# Fitting a nanobody to UPF0102 protein A2763_04520

How can a binder bury nonpolar surface while satisfying the charges around it? This site on UPF0102 protein A2763_04520, from the Parcubacteria group, mixes leucines, alanines and a phenylalanine with arginines and acidic loops, whose charges are costly to strip of water.

Target sequence: MRKNVGKGGEDIACQFLERKGYKIVERNYRQKWGEIDIIAEKEGTVRFVEVKTVSRENPSYRPEELIHTTKLRKVARTAALYMEGKQDNREFQIDAVTVVMNEVTRIARCKLFEQVLEDNL

Starting nanobody: QVQLVETGGGLVQPGGSLRLSCTASGFSISTKWMTWYRQAPGKQRELVAVITPSGSDTNYTDSVRGRFTISRDNTKNMVYLQMNSLKPEDTAVYYCNVLGKRSWGQGTQVTVSS

This is the structural model for those sequences.
């Protein structure tokens, strides 16, 4: 059962993001059409952050391998609808954080992947 | 220079059809989620449609679902919006964009009136 590890991983991801200049706005946003783990702000943009807690580090992982394409589609639609519902005119992007957590020592390693939907204009 | 240029708008009677085009230059849309928005006079801009990079999945605001179809041609670097069964409430300036970006082009005017 990974519920405790996943919850701890999200807390660690938030602390990590704050060190990277993110301001956490909301966590665990849930609607019928989708979910967002973390909603944050950084330098005038809105960041929709997906957290993946893994039990073992794999340096060959790419964001697509860590977050399934079907989930990215749901997150992207949920993010767009969130911005529409708030009438928020800021630019936004989807980021991801991986957390590798040793449950015994409670040492965690985070990696940030910005713009997982690829390119900027 | 990065640009998105919307074309294909015009005056049409209720029940009519129009096809909007969005031409991208200065970057490739092939890996981008693309959107259409519209803004009616005196109202806020609203999301109309979204399409995945491959074109395999789409989503629409409720008021256009079943009447509008977003599509793309990545080889031509273009996005389209087919609008059928048009109603006066569809009158607006229509804009395309990359999902998440808020730099807007000129848009293309669609006017539905008898």
């Amino acid at each position: 059962m990974r519920k405790n590890v996943g919850k701890g991983g999200e807390d660690i991801a938030c602390q990590f993001l704050e060190r990277k200049g993110y301001k956490i706005v909301e966590r665990n946003y849930r609607q019928k059409w989708g979910e967002i783990d973390i909603i944050a702000e950084k330098e005038g943009t809105v960041r929709f952050v997906e957290v993946k807690t893994v039990s073992r580090e794999n340096p060959s992982y790419r964001p697509e391998e860590l977050i399934h394409t079907t989930k990215l589609r749901k997150v992207a639609r949920t993010a767009a609808l969130y911005m529409e519902g708030k009438q928020d005119n800021r630019e936004f992007q989807i980021d991801a954080v991986t957390v590798v957590m040793n449950e015994v020592t409670r040492i965690a390693r985070c990696k940030l992947f910005e713009q997982v939907l690829e390119d900027n204009l | 220079q990065v640009q998105l240029v919307e074309t294909g708008g015009g005056l049409v009677q209720p029940g009519g059809s129009l096809r909007l085009s969005c031409t991208a230059s200065g970057f490739s849309i092939s890996t981008k989620w693309m959107t259409w928005y519209r803004q009616a006079p005196g109202k806020q801009r609203e999301l109309v449609a979204v399409i995945t990079p491959s074109g395999s999945d789409t989503n629409y605001t409720d008021s256009v679902r079943g009447r509008f179809t977003i599509s793309r041609d990545n080889t031509k670097n273009m996005v389209y919006l087919q609008m059928n069964s048009l109603k006066p409430e569809d009158t607006a300036v229509y804009y395309c964009n990359v999902l998440g970006k808020r730099s807007w082009g000129q848009g293309t005017q669609v006017t539905v009136s008898s």

Every structure and binding outcome here is computed, and none is measured. Numbering runs sequentially along each chain, without an antibody scheme. Each round changes nanobody residues in the current lead, initially the starting design.

## Round 1

What follows from changing threonine 52 to alanine and lysine 101 to glycine? In CDR2, Thr52 rests against target Arg73; in CDR3, Lys101 forms a salt bridge with target Glu91 and touches Leu121.

Prediction: The pair is predicted to impair binding severely and is dropped. No reliable complex emerges. Losing the salt bridge and loosening CDR3 could both contribute.

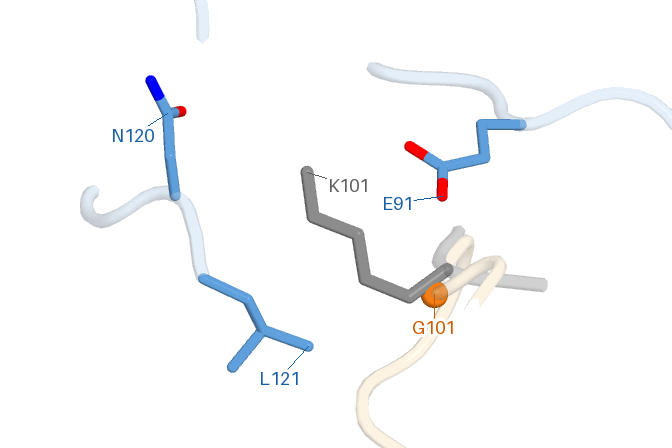
Lysine 101 (gray) to glycine (orange), overlaid on the earlier pose, with target Glu91, Asn120 and Leu121 (blue). Throughout, dashed lines are the polar contacts of just the one model drawn; the text counts only contacts that most of the models share.

## Round 2

Does changing lysine 32 to arginine and lysine 101 to arginine matter? Lys32, in CDR1, touches target Asp119, while Lys101 pairs with target Glu91.

Prediction: Modelled binding is essentially unchanged, so the current lead stays. Arg32 meets target Glu118, and Arg101 only grazes Glu91. Both changes keep a positive charge beside acidic residues, which may explain the tolerance.

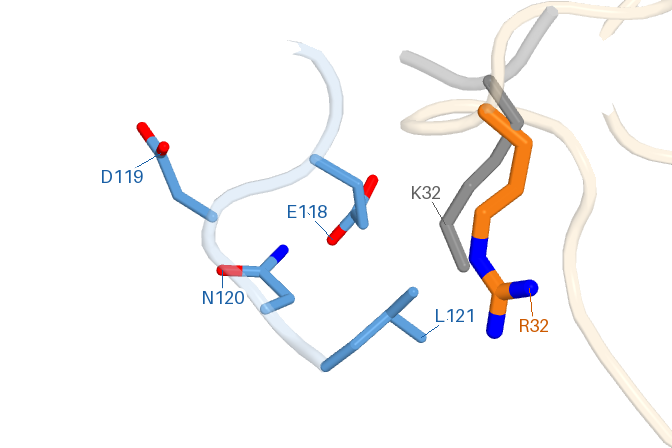
Lysine 32 to arginine, with target Glu118 and Asp119.

## Round 3

Asp57 in CDR2 touches target Arg73, and Gly100 in CDR3 hydrogen-bonds to target Phe92, backbone to backbone. What about aspartate 57 to threonine with glycine 100 to isoleucine?

Prediction: Binding is predicted to be greatly impaired, and neither change is kept. The nanobody cannot be placed with confidence. A branched side chain may obstruct the close approach to the target strand, though the lost negative charge could also matter.

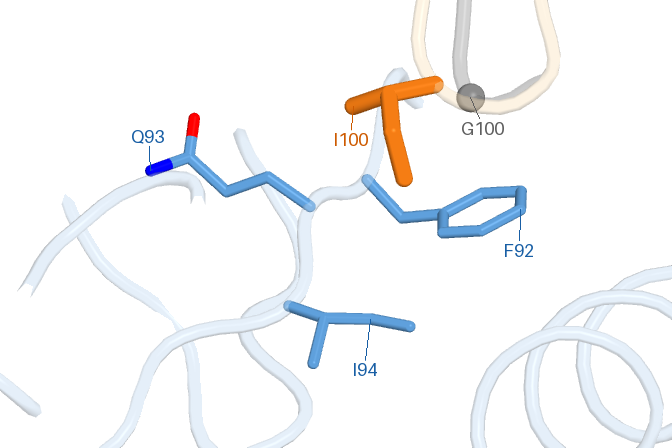
Glycine 100 to isoleucine, overlaid on the earlier pose, with target Phe92, Gln93 and Ile94.

## Round 4

How do serine 54 to glutamate and arginine 102 to lysine fare? Ser54 in CDR2 has no stable partner. Arg102 in CDR3 hydrogen-bonds to the target's Asp88 backbone and lies along Asn89, Arg90 and Glu91.

Prediction: They are predicted to impair binding and are discarded. Glu54 gains a salt bridge to target Arg73, but Lys102 touches only Arg90. Arginine's broad guanidinium group probably holds this loop better than lysine's single amine.

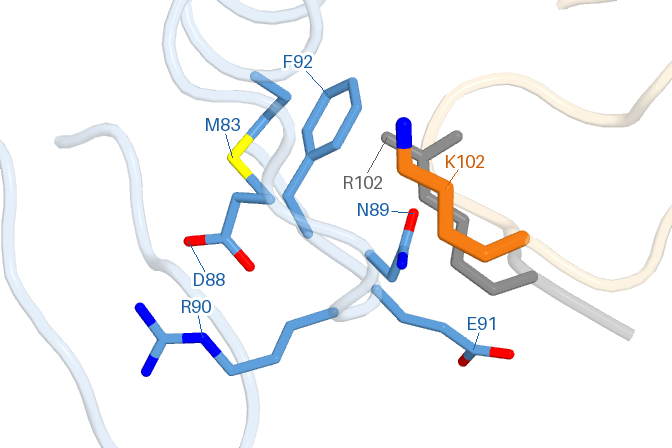
Arginine 102 to lysine, with target Asp88, Asn89, Arg90 and Glu91.

## Round 5

In CDR3, Asn97 makes no lasting target contact, whereas Lys101 meets target Glu91 and Leu121. What comes of asparagine 97 to isoleucine and lysine 101 to isoleucine?

Prediction: The current lead stands, as these changes are predicted to impair binding. Ile97 finds no partner, and Ile101 touches Glu91 without balancing its charge. The missing salt bridge may outweigh a new hydrogen bond from binder Arg45 to target Asn89.

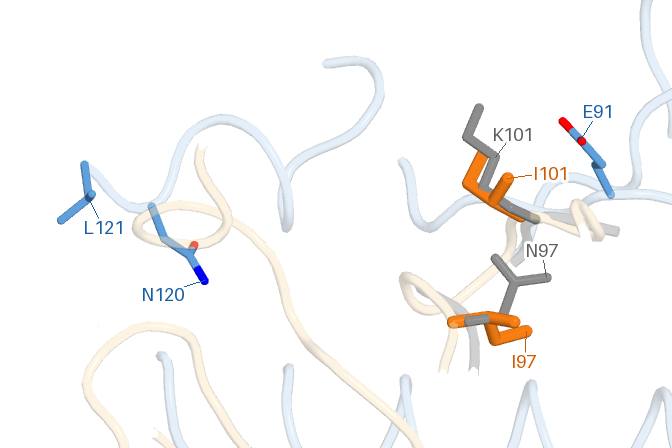
Lysine 101 and asparagine 97 to isoleucine, with target Glu91 and Leu121.

## Round 6

Pro53 in CDR2 has no consistent contact with the target. What does proline 53 to valine do?

Prediction: This single change is predicted to improve binding and enters the current lead. Val53 brushes target Leu117 and Leu121. Such faint nonpolar contacts hardly explain the gain; relieving proline's backbone constraint may help.

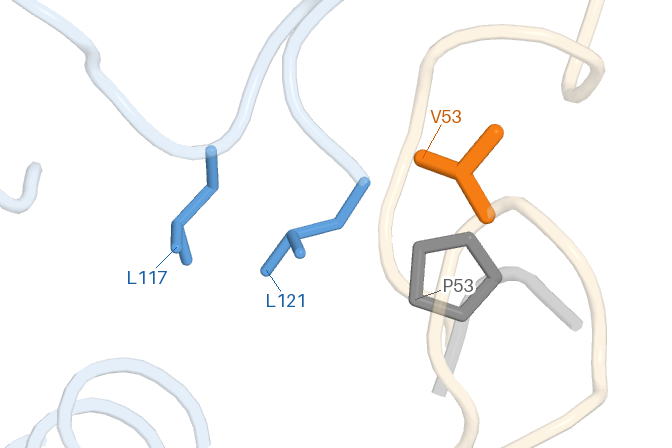
Proline 53 to valine, with target Leu117 and Leu121.

## Round 7

What is the effect of threonine 58 to serine plus glycine 100 to proline? Thr58 in CDR2 grazes target Arg73, and Gly100 bonds to the target's Phe92 backbone.

Prediction: The combination is predicted to impair binding sharply and is set aside. No dependable pose appears. Proline lacks an amide hydrogen and restricts the backbone, so it plausibly disrupts the pairing with Phe92.

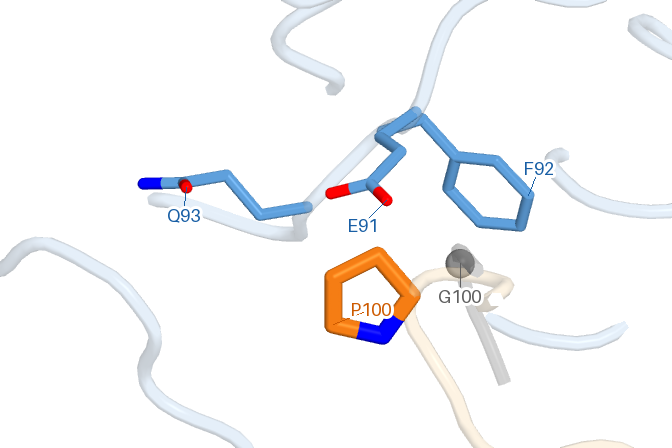
Glycine 100 to proline, overlaid on the earlier pose, with target Glu91, Phe92 and Gln93.

## Round 8

Thr31 in CDR1 skims target Leu117, Glu118 and Asp119, while Val53 skims Leu117 and Leu121. How does binding respond to threonine 31 to asparagine and valine 53 to proline?

Prediction: It is predicted to be impaired, so Thr31 and Val53 remain. Asn31 only brushes Asp119, and target Glu118 now meets binder Pro53 instead of Lys32. Undoing round 6 likely accounts for some of the loss.

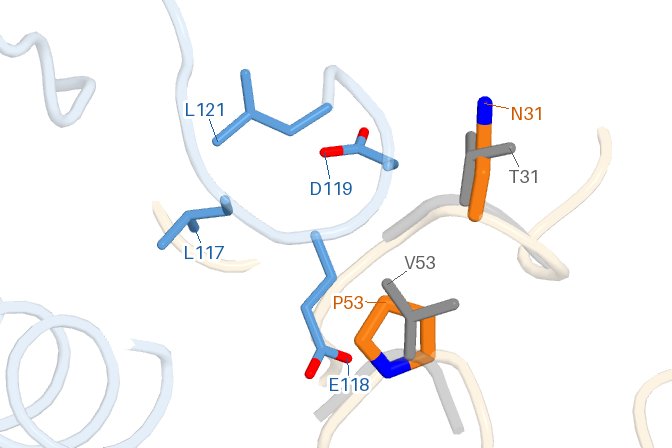
Threonine 31 to asparagine and valine 53 to proline, with target Leu117, Glu118 and Asp119.

## Round 9

What happens with aspartate 57 to serine and leucine 99 to phenylalanine? Asp57 currently forms a salt bridge with target Arg73; Leu99 in CDR3 sits against target Ala76 and Phe92.

Prediction: Together they are predicted to improve binding, and both carry forward. Ser57 hydrogen-bonds to Arg73, while Phe99 keeps leucine's partners and adds target Ile94 and Leu117. The ring probably fills this hydrophobic patch more fully, although its contribution is not isolated.

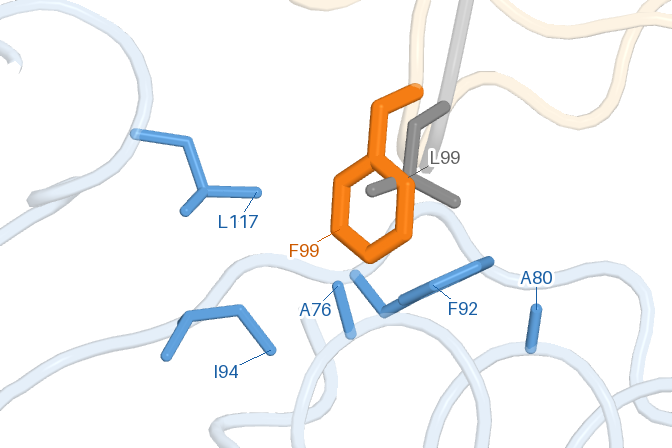
Leucine 99 to phenylalanine, with target Ala76, Phe92, Ile94 and Leu117.

## Round 10

Thr58 lightly touches target Arg73, and Gly100 pairs with target Phe92. Where do threonine 58 to isoleucine and glycine 100 to phenylalanine lead?

Prediction: They are predicted to impair binding greatly, and neither stays. Without a trustworthy pose the cause is uncertain, but a ring at position 100 may force the two backbones apart.

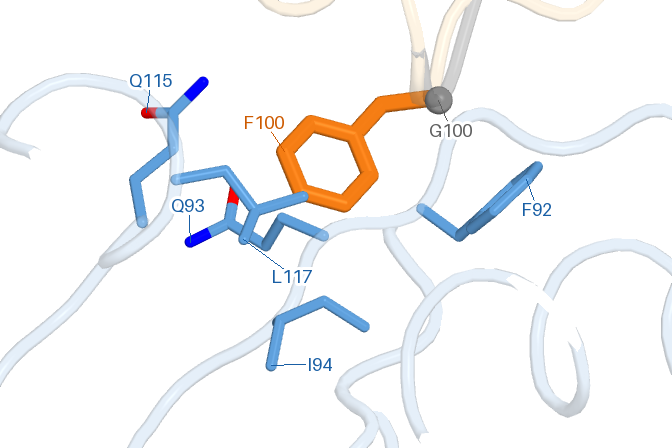
Glycine 100 to phenylalanine, overlaid on the earlier pose, with target Phe92, Gln93 and Ile94.

## Round 11

Starting from those same contacts with target Arg73 and Phe92, what about threonine 58 to serine and glycine 100 to valine?

Prediction: A large impairment of binding is predicted, leaving the current lead in place. The docking is uncertain. Valine branches next to the backbone and may disfavor a conformation that glycine adopts easily.

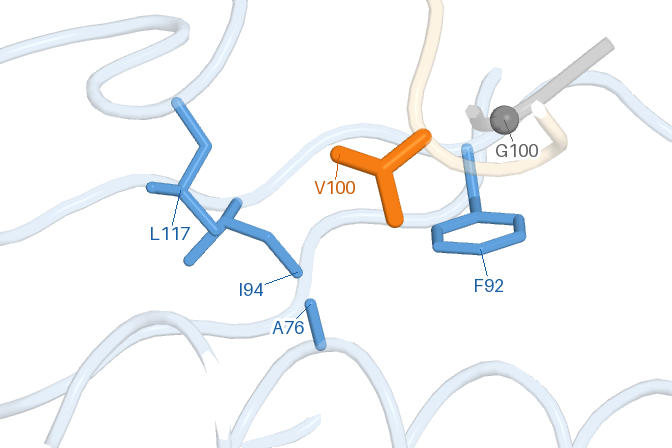
Glycine 100 to valine, with target Ala76, Phe92, Ile94 and Leu117.

## Round 12

How do asparagine 59 to tyrosine and phenylalanine 99 to aspartate perform? Asn59 in CDR2 touches target Arg73, and Phe99 covers target Ala76, Phe92, Ile94 and Leu117.

Prediction: This pair is predicted to impair binding heavily and is dropped. No convincing complex forms. Burying a carboxylate in a nonpolar patch is a likely penalty, though the bulkier Tyr59 may contribute.

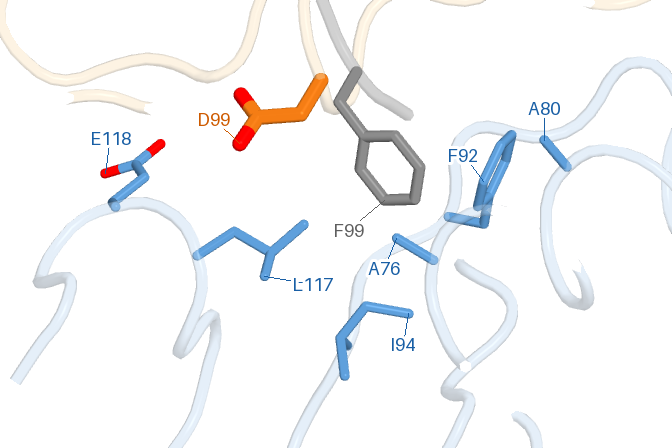
Phenylalanine 99 to aspartate, overlaid on the earlier pose, with target Ala76, Phe92, Ile94 and Leu117.

## Round 13

Trp33 in CDR1 contacts target Leu72, Arg73, Ala76 and Leu117, also hydrogen-bonding to Leu117's backbone; Gly100 pairs with target Phe92. What results from tryptophan 33 to tyrosine and glycine 100 to asparagine?

Prediction: Binding is predicted to be severely impaired, so both are discarded. The nanobody shifts. Tyr33 hydrogen-bonds to Arg73 and touches Leu117 but loses Leu72 and Ala76, while Asn100 bonds to Phe92's backbone. A smaller ring and added bulk at position 100 may jointly unseat the interface.

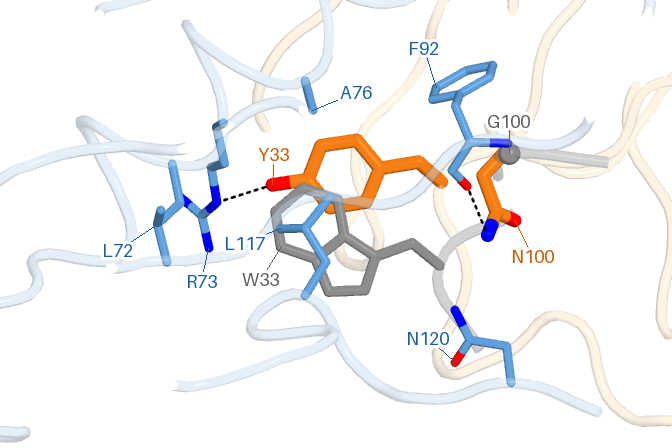
Tryptophan 33 to tyrosine and glycine 100 to asparagine, with target Arg73, Phe92 and Leu117.

## Round 14

What do phenylalanine 99 to valine and glycine 100 to leucine bring? Phe99 occupies the patch around target Phe92, whose backbone Gly100 engages.

Prediction: They are predicted to impair binding drastically and go no further. No reliable arrangement is found. Valine probably underfills the patch, while leucine may crowd the strand.

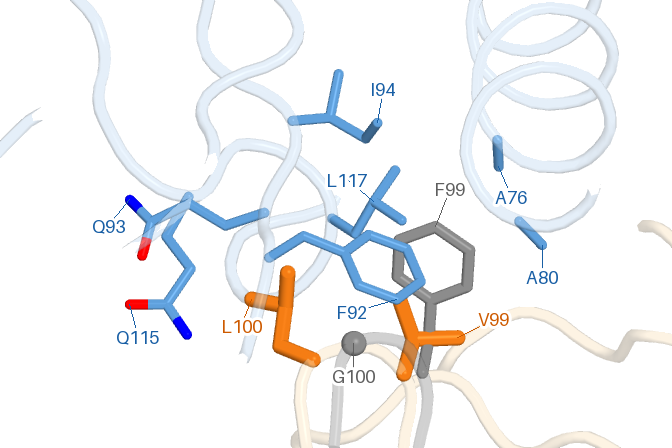
Phenylalanine 99 to valine and glycine 100 to leucine, overlaid on the earlier pose, with target Ala76, Phe92 and Ile94.

## Round 15

Thr31 grazes target Leu117 and Glu118, and Trp33 spans target Leu72, Arg73, Ala76 and Leu117. How does the design fare with threonine 31 to tyrosine and tryptophan 33 to tyrosine?

Prediction: The changes are predicted to impair binding and are not adopted. Tyr31 keeps the same faint contacts, but Tyr33 retains only Ala76 and Leu117, without the hydrogen bond to Leu117's backbone. This suggests that the larger indole fits better.

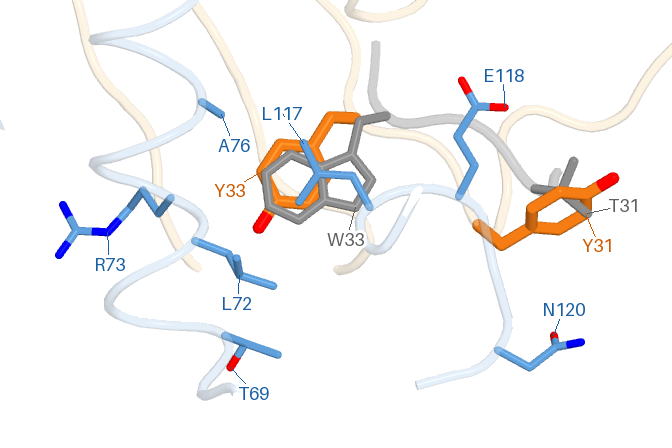
Tryptophan 33 and threonine 31 to tyrosine, with target Leu72, Arg73, Ala76 and Leu117.

## Round 16

In the current lead, Thr52 has no stable partner and Asn59 touches target Arg73. What follows from threonine 52 to glycine and asparagine 59 to threonine?

Prediction: The pair is predicted to improve binding and is kept. Gly52 has no steady contact, while Thr59 reaches target Arg73 and Arg77. Framework Gln44 gains hydrogen bonds to target Gln87 and the Glu84 backbone, although binder Ser57 loses its bond to Arg73. The interface may settle more favorably, but neither change earns sole credit.

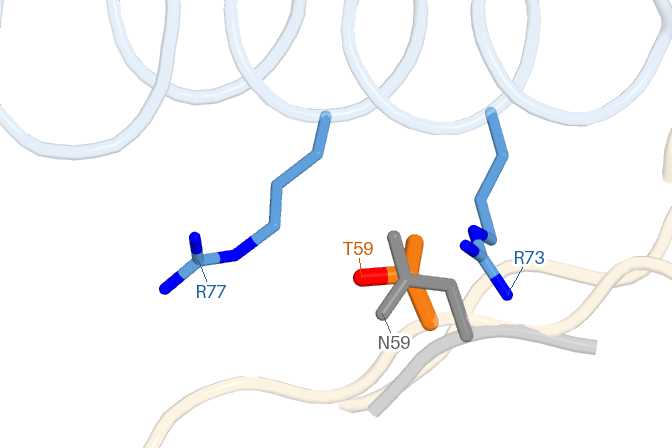
Asparagine 59 to threonine, with target Arg73 and Arg77.

## What this target wants

The best design comes from round 16. It carries Gly52, Val53, Ser57, Thr59 and Phe99, and is predicted to bind far better than the start.

Final nanobody: QVQLVETGGGLVQPGGSLRLSCTASGFSISTKWMTWYRQAPGKQRELVAVIGVSGSSTTYTDSVRGRFTISRDNTKNMVYLQMNSLKPEDTAVYYCNVFGKRSWGQGTQVTVSS

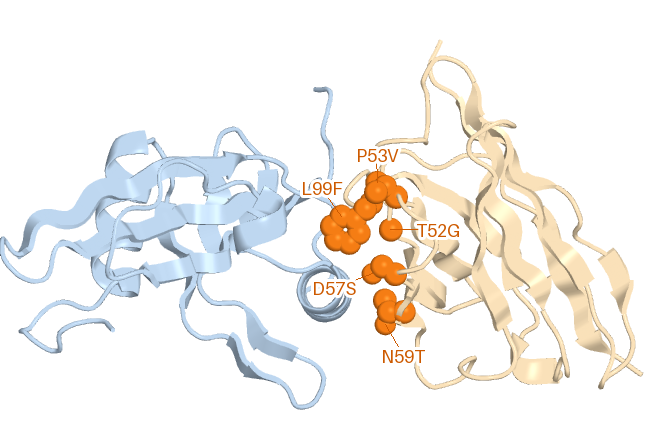
The final complex, with the target pale blue, the nanobody pale orange and side chains that differ from the start as orange spheres.

The predictions favor an aromatic core, with binder Trp33 against target Leu72, Arg73, Ala76 and Leu117, and binder Phe99 against Ala76, Phe92, Ile94 and Leu117. They also favor glycine at position 100, paired with the target's Phe92 backbone. Every variant replacing it fares far worse, though each carries a second change.

Around that core, they favor a positive residue at binder position 101 for target Glu91, and arginine at 102 for the target loop from Asp88 to Glu91. In CDR2, valine is preferred to proline at 53, and small residues at 52, 57 and 59 accompany gains, with Thr59 lying against the target's helical arginines.

The predictions argue against adding a side chain at 100, placing a small or charged residue at 99, shrinking the ring at 33, or removing the charge at 101.